Mutating an antibody Fv against a carrier domain-containing protein

The surface that the binder covered on this carrier domain-containing protein had a polar side and a greasy side. Aspartates flanked a loop bearing a proline and a tryptophan, and next to them helices presented leucines, valines and an alanine, with a glutamate at the margin.

Target sequence: MTTALAGTAEFRTLLEEELGLYLEEEDLDRPLDDFPDWDSVLLLRLVTVVERVVGRRIPVADLLEVRTFRQMHQVVTEP

Starting Fv: VH: QVQLVQSGAEVKKPGASVKVSCKAFGYTFTNYPIHWVRQAPGQGLEWVGWIRPYNGNTNYAQKFQGRVTMTRDTSISTAYMELSRLRSDDTAVYYCARFVPWKGLFDIWGQGTMVTVSS VL: DIQMTQSPSSVSASVGDRVTIACRASESVFFLLNWYQQRPGKAPQLLIYAASILQSGVPSRFSGSGSGTDFTLTINSLQPEDFATYYCQQTNNGITTFGGGTKLEIK

A model of the two together, with the target as the first chain:
Amino acid sequence: MTTALAGTAEFRTLLEEELGLYLEEEDLDRPLDDFPDWDSVLLLRLVTVVERVVGRRIPVADLLEVRTFRQMHQVVTEP
Amino acid sequence: QVQLVQSGAEVKKPGASVKVSCKAFGYTFTNYPIHWVRQAPGQGLEWVGWIRPYNGNTNYAQKFQGRVTMTRDTSISTAYMELSRLRSDDTAVYYCARFVPWKGLFDIWGQGTMVTVSS
Amino acid sequence: DIQMTQSPSSVSASVGDRVTIACRASESVFFLLNWYQQRPGKAPQLLIYAASILQSGVPSRFSGSGSGTDFTLTINSLQPEDFATYYCQQTNNGITTFGGGTKLEIK
Repeated sequence: MTTALAGTAEFRTLLEEELGLYLEEEDLDRPLDDFPDWDSVLLLRLVTVVERVVGRRIPVADLLEVRTFRQMHQVVTEP
Repeated sequence: QVQLVQSGAEVKKPGASVKVSCKAFGYTFTNYPIHWVRQAPGQGLEWVGWIRPYNGNTNYAQKFQGRVTMTRDTSISTAYMELSRLRSDDTAVYYCARFVPWKGLFDIWGQGTMVTVSS
Repeated sequence: DIQMTQSPSSVSASVGDRVTIACRASESVFFLLNWYQQRPGKAPQLLIYAASILQSGVPSRFSGSGSGTDFTLTINSLQPEDFATYYCQQTNNGITTFGGGTKLEIK
């Protein structure tokens, strides 16, 4: 289950397919505020989808404090 | 030091217009929506609307549709709210606030601009 | 639009008391409910976000709870500087609504 999102390629695919966010690998390190489409609706959808894929609850408080999509990936993949 | 600094107090007669400014410091102005919230004396907070500075798109509360216009000048990191056809019940402090879309909250508020509408 | 109902509209309490303020949304806002403190003559300030997360610099005597439609702000061991008005807020589909506010007065 953890291998479903183990790499950044899988994470970018999830963002594209489930949220409609199209990011290059380099974009994962940009500040989240550079992405005006990233909002609370997409955050809620992300939480829903990731919990379904990984089969566990994820720490929403930690998600709200990340500064980049790479940090977001780290939060959702850590046990 | 992220901050929003608003223009000074205004005294207007009924039927006039007022334009309040809100200048952003310490962050990339175009990355965050600016909302306007007013508060009549002794009353609660009332949402007026927002502007997205990067493209100028707006959304106004239904109560203000047709009387409010929100604009911005990205070259000086400044948002504006203009309210027309003023009446005495528009007397309020008008706040601008920075909206954080992914948290759904206002993290930085301007100091407020008192607008008094009286004969 | 989602209506936010706060109760009580005002409360009188003494220093050291525990105070509880409620906010009810007309539809689920999930965990996306925020609390603001407004001291007299000042702009509102963010106090709690995502129902229960304290903003940086907020004392631990403040806590928030709830999800969906029913939310609570609690102040444990009330201090003189907590004399203020408290508002809940949500934003959905680009529309923001505030609760009516709760004015906390010291007895």

Nothing was measured at the bench; every structure and outcome here came from computational prediction. Residues are numbered sequentially along each chain, and those of the binder are marked VH or VL.

In the starting model, VH N31 and Y32 hydrogen-bonded to the target's D33 and D34 patch, VH Y54 rested on target P36, and CDR-H3 reached target D33, W38, D39, S40, L64 and E65. CDR-L1 covered target S40, L44 and V60, while VL I53 met target A61 and VL Y49 hydrogen-bonded to target E65. Each candidate was built on the best design so far, called the reference, and compared with it.

Candidate 1 was VH P101F, in CDR-H3. Of the two, the reference and this variant, the better predicted binder was the reference, by far. The proline had packed against target D39 and made a backbone-to-backbone hydrogen bond with target S40. With phenylalanine, no reliable complex emerged, so there were no new contacts to inspect. A large ring may not fit where the two backbones approach so closely.

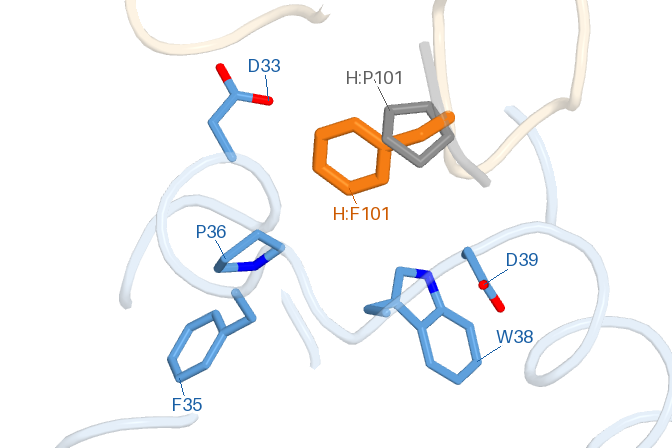
VH P101F near target D33, P36, W38 and D39, with the old side chain in gray, the new one in orange and target residues in blue. In every panel, a dashed line is a polar contact in that particular model; the text counts only contacts that most of the models share.

Candidate 2, VL A50D in CDR-L2, was computed to be a probable impairment, and a large one. The alanine had only grazed target L64, and the aspartate variant could not be placed on the target with confidence. A likely cause was the cost of taking a carboxylate out of water and setting it beside a leucine, which offers it no polar partner.

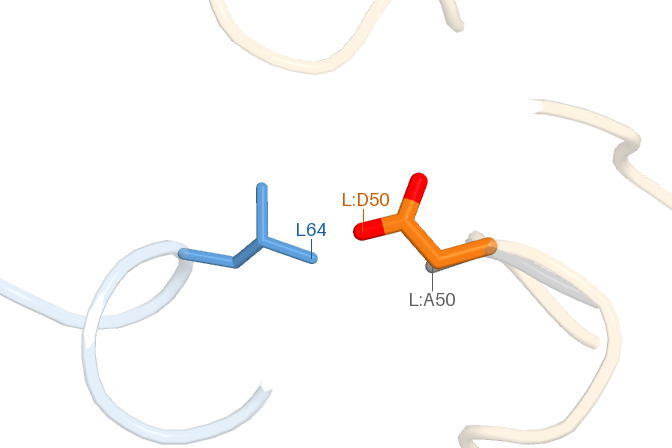
VL A50D beside target L64, with the variant laid onto the earlier design's pose.

Candidate 3, the VL F30A variant, was predicted to bind about as tightly as the reference. The phenylalanine in CDR-L1 had lain against target L44, and alanine kept that contact. Most of the ring therefore seemed dispensable, though removing it brought no advantage and the mutation was not kept.

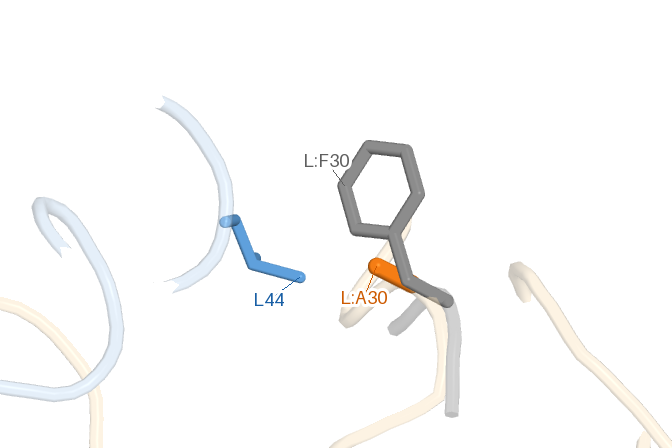
VL F30A beside target L44.

Candidate 4 applied VL F31L to the reference, which disfavored binding in the model. This CDR-L1 phenylalanine had spanned target L44 and V60, whereas leucine held only V60. Both side chains are hydrophobic, so the difference probably lay in reach and shape, with the broad ring better able to bridge separate parts of the helical surface.

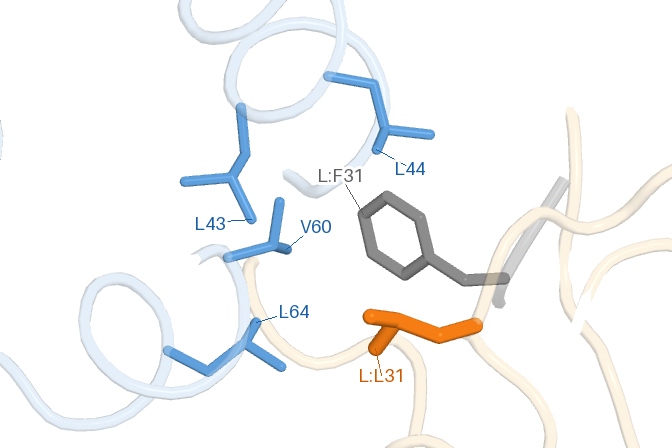
VL F31L among target L43, L44, V60 and L64.

Candidate 5 combined VH N31R/P101W with VL F31M/Y49N and was expected to show far weaker binding than the reference. VH N31 had hydrogen-bonded to target D34 and the D33 backbone, and the framework residue VL Y49 to target E65. VH P101 had sat against target D39 and S40, and VL F31 against target L44 and V60. The variant gave no trustworthy pose. Tryptophan at VH 101 may have repeated the trouble with phenylalanine, but the loss could not be assigned to any one mutation.

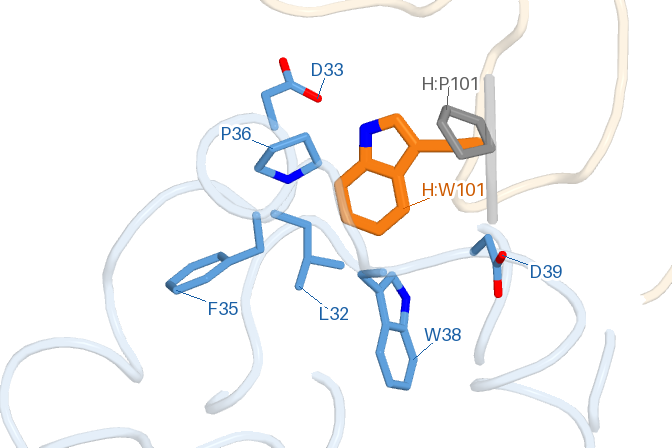
VH P101W near target L32, D33, F35, P36, W38 and D39.

Candidate 6 was VH W102Q, in CDR-H3. With it in place, modelled binding was about the same as for the reference. Tryptophan had packed against target D33, W38 and D39. Glutamine lay against target W38 and L43 and hydrogen-bonded to W38 and to the backbone of L63, L64 and V66. These polar interactions apparently made up for the missing ring, and the reference kept its tryptophan.

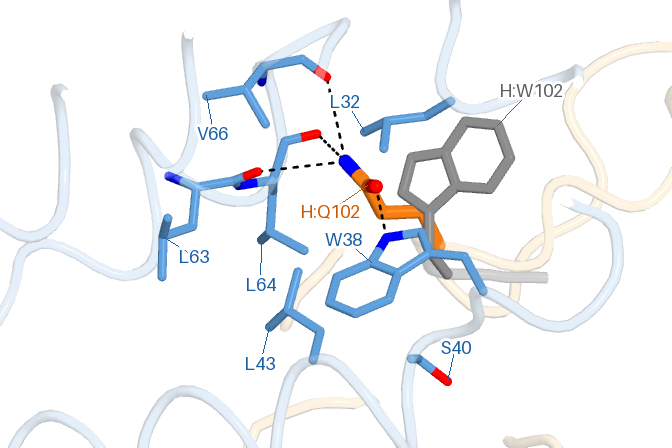
VH W102Q among target W38, L43, L63, L64 and V66.

Candidate 7 was VL A50L. Between it and the reference, the prediction strongly preferred the reference. Alanine's light touch on target L64 might have suggested room for a larger hydrophobic group, but leucine left the complex without a dependable arrangement. Since a charged and a nonpolar replacement had both fared badly, limited space became a simpler explanation than charge alone.

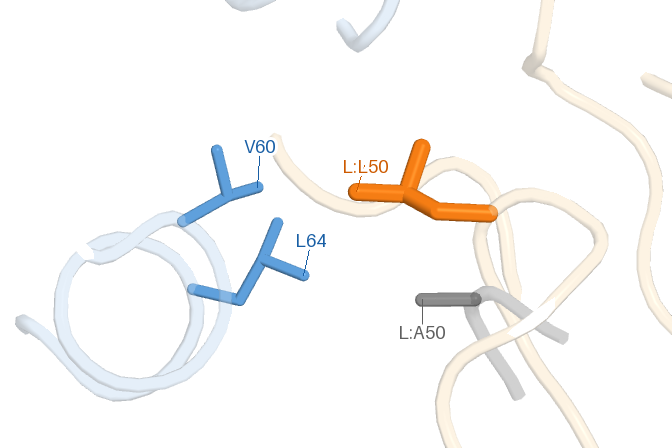
VL A50L near target V60 and L64.

Candidate 8, VH R52Y in CDR-H2, came out of the calculation as a probable improvement. Arginine had scarcely reached target P36, while tyrosine packed against it. Aromatic faces pair well with proline rings, which plausibly explained the gain. Elsewhere, VH W102 picked up target L32 and VL F31 picked up target L43. This candidate became the reference.

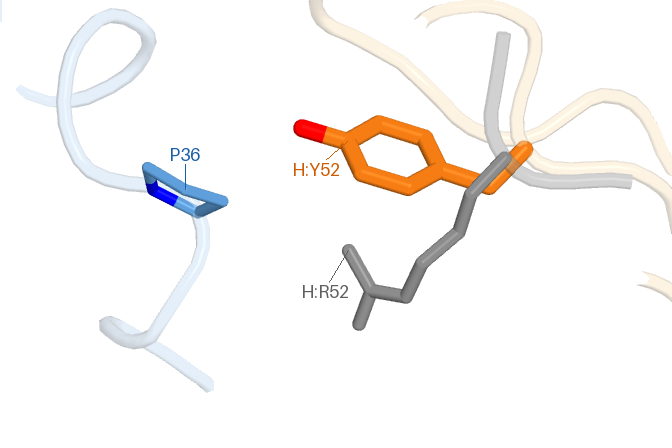
VH R52Y beside target P36.

Candidate 9, VL F31L on the new reference, was predicted to bind much less tightly than that reference. The phenylalanine had by now been contacting target L43, L44 and V60, and with leucine the model settled on no convincing pose. The result agreed with the earlier test of this mutation, and the penalty was perhaps greater because the ring now covered more of the patch.

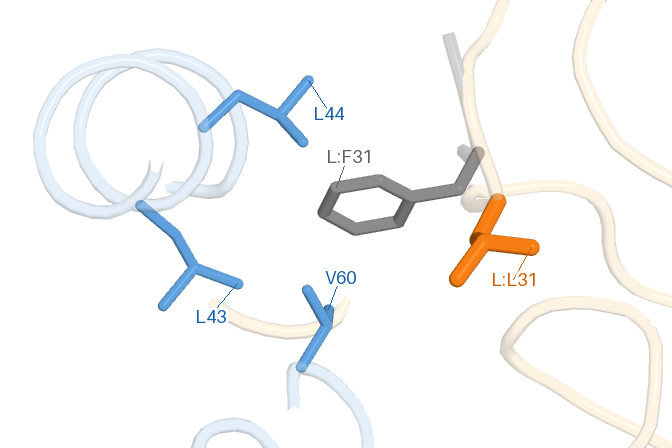
VL F31L among target L43, L44 and V60.

Candidate 10 applied VH W102F/G104L and VL F30L/L54R, which together heavily disfavored predicted binding. VH W102 had packed against target L32, D33, W38 and D39, and VL F30 against target L44. Neither VH G104 in CDR-H3 nor VL L54 in CDR-L2 had made a lasting target contact. The variant's placement was too uncertain to interpret. Shrinking the tryptophan or denying the loop a flexible glycine could each have hurt, but their effects were not separated.

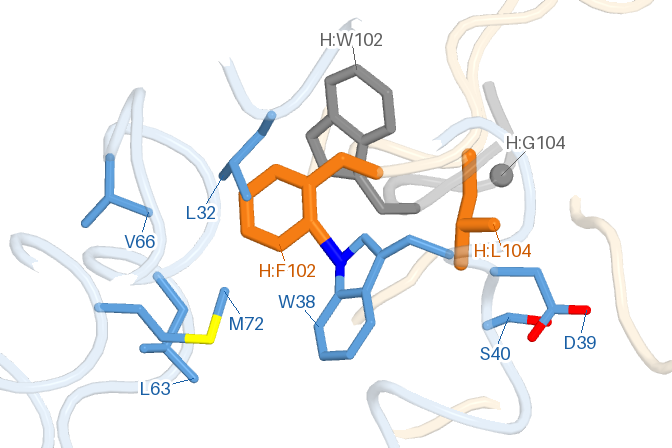
VH W102F/G104L near target L32, W38, D39, S40, L63 and V66.

Candidate 11, VH P101N, was expected to show stronger binding than the reference. Asparagine preserved both the packing against target D39 and the backbone hydrogen bond with target S40, and the changes appeared around it. VH W102 gained target L43 and L64 while giving up its packing on D33, VH K103 gained a hydrogen bond to the target L64 backbone, and VL L32 lost its packing on target S40. Replacing rigid proline without adding aromatic bulk may have let CDR-H3 settle more favorably. The mutation was carried forward alongside VH R52Y.

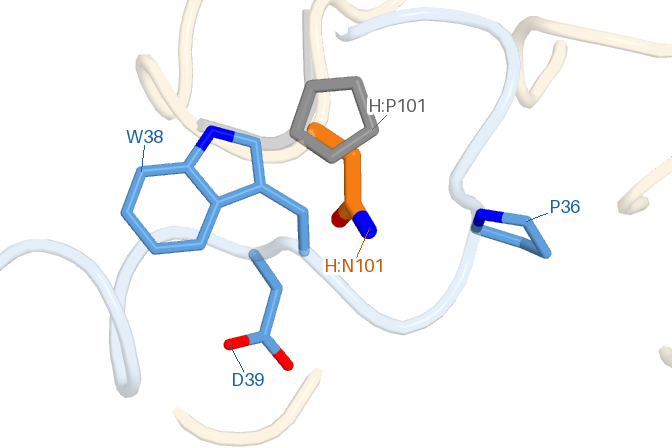
VH P101N near target P36, W38 and D39.

Candidate 12 joined VH Y32F/L105F to VL V29I/F30G. With these in place, computed binding was stronger than for the reference. In CDR-H1, VH F32 still packed against target D33 but lacked the tyrosine's hydrogen bond to it. VH 105 in CDR-H3 had no steady target contact before or after. In CDR-L1, VL I29 came just within reach of target L44, while VL G30 kept only a trace of the former contact there.

The new interactions arose mostly at other positions. VH N101 hydrogen-bonded to the target W38 backbone, VH W102 hydrogen-bonded to target D33, and VL F31 extended to target V47. This suggested an indirect benefit through loop positioning, although no single mutation could take the credit. All four entered the reference.

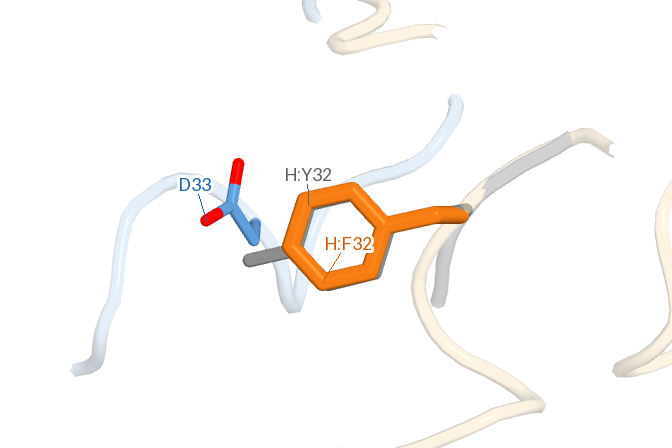
VH Y32F beside target D33.

Candidate 13 was VH W102F alone. Of the pair, the reference was by far the better binder in the model. Phenylalanine retained target L32, W38 and D39 but lost L43, L64 and the hydrogen bond to D33. The bond from VH N101 to the target W38 backbone also disappeared, as did the contact of VL F31 with target L43. Glutamine had been tolerated here in an earlier background, so size alone seemed an incomplete explanation. Tryptophan and glutamine side chains can both donate hydrogen bonds, and that of phenylalanine cannot.

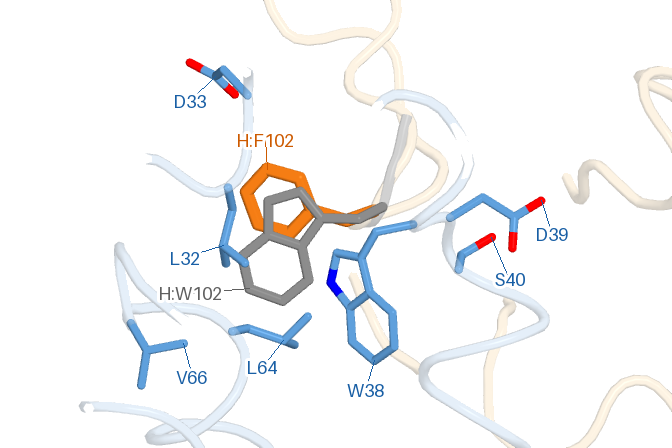
VH W102F among target L32, D33, W38, D39 and L64.

Candidate 14, VL I53L in CDR-L2, was a probable wash for predicted binding. Isoleucine and leucine each rested on target A61, suggesting that this small nonpolar contact was indifferent to where the side chain branched. The reference stayed as it was.

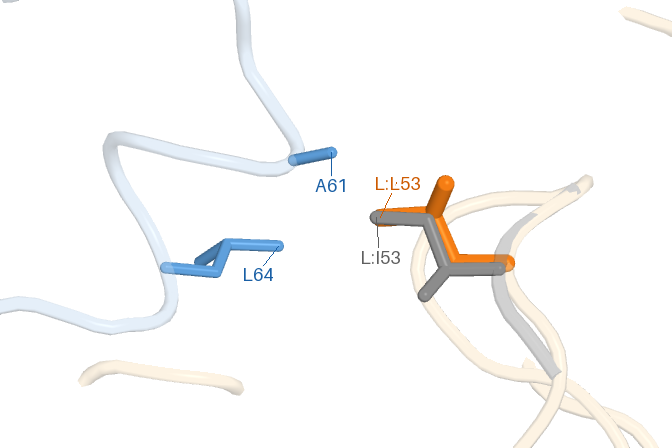
VL I53L near target A61 and L64.

Candidate 15, the VL L32Q variant, was modelled as binding far less tightly than the reference. The CDR-L1 leucine had packed against target S40 and L44 in the current reference, and glutamine merely brushed them. VH W102 and VL F31 both lost target L43, and VH N101 lost its bond to the target W38 backbone. A polar amide probably suited this largely nonpolar spot poorly and unsettled the neighboring loops of both chains.

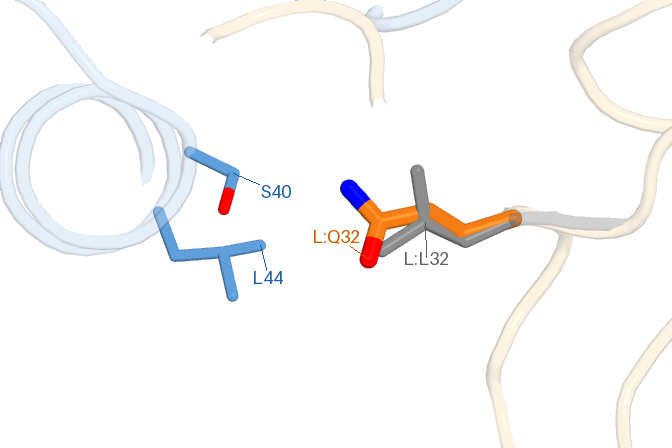
VL L32Q near target S40 and L44, with the old binder laid onto the new pose.

The best design overall was candidate 12, which carried VH Y32F/R52Y/P101N/L105F and VL V29I/F30G. It was predicted to bind far better than the starting Fv, and its interface was modelled with confidence.

Final Fv: VH: QVQLVQSGAEVKKPGASVKVSCKAFGYTFTNFPIHWVRQAPGQGLEWVGWIYPYNGNTNYAQKFQGRVTMTRDTSISTAYMELSRLRSDDTAVYYCARFVNWKGFFDIWGQGTMVTVSS VL: DIQMTQSPSSVSASVGDRVTIACRASESIGFLLNWYQQRPGKAPQLLIYAASILQSGVPSRFSGSGSGTDFTLTINSLQPEDFATYYCQQTNNGITTFGGGTKLEIK

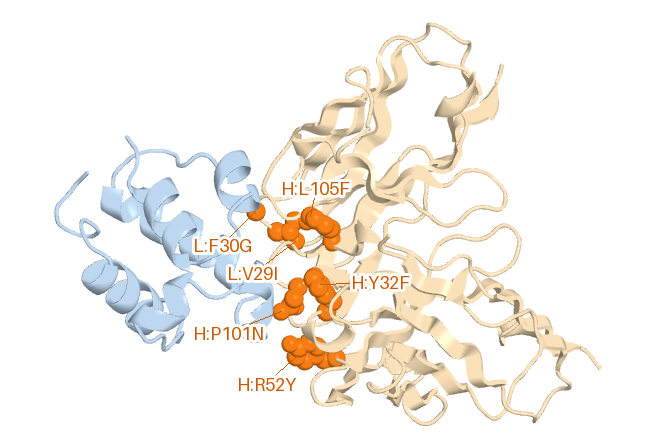
The whole final complex, with the target in pale blue, the binder in pale orange and the side chains that differ from the start as orange spheres.

Taken together, the predictions favored a binder that met the target's loop with hydrogen bonds and its helices with well-fitted hydrophobic groups. On the loop side, they preferred tyrosine at VH 52 against target P36 and asparagine at VH 101, which in the final model bonded to the backbone of target P36, W38 and S40. VH 102 was best served by a side chain able both to pack and to hydrogen-bond, with tryptophan linking target D33 and W38 to L43 and L64. VH N31 and F32 covered the target's D34 and D33, and VH K103 and VL Y49 ended up against target L64, without their initial bonds to E65.

On the helical side, the predictions favored an aromatic ring at VL 31 across target L43, L44, V47 and V60, leucine at VL 32 over target S40 and L44, and a small alanine at VL 50. VL 30 did not need its ring, and VL 53 accepted either leucine or isoleucine. The changes they argued against were a bulky aromatic at VH 101, phenylalanine at VH 102, leucine at VL 31, a polar amide at VL 32, and a larger or charged side chain at VL 50.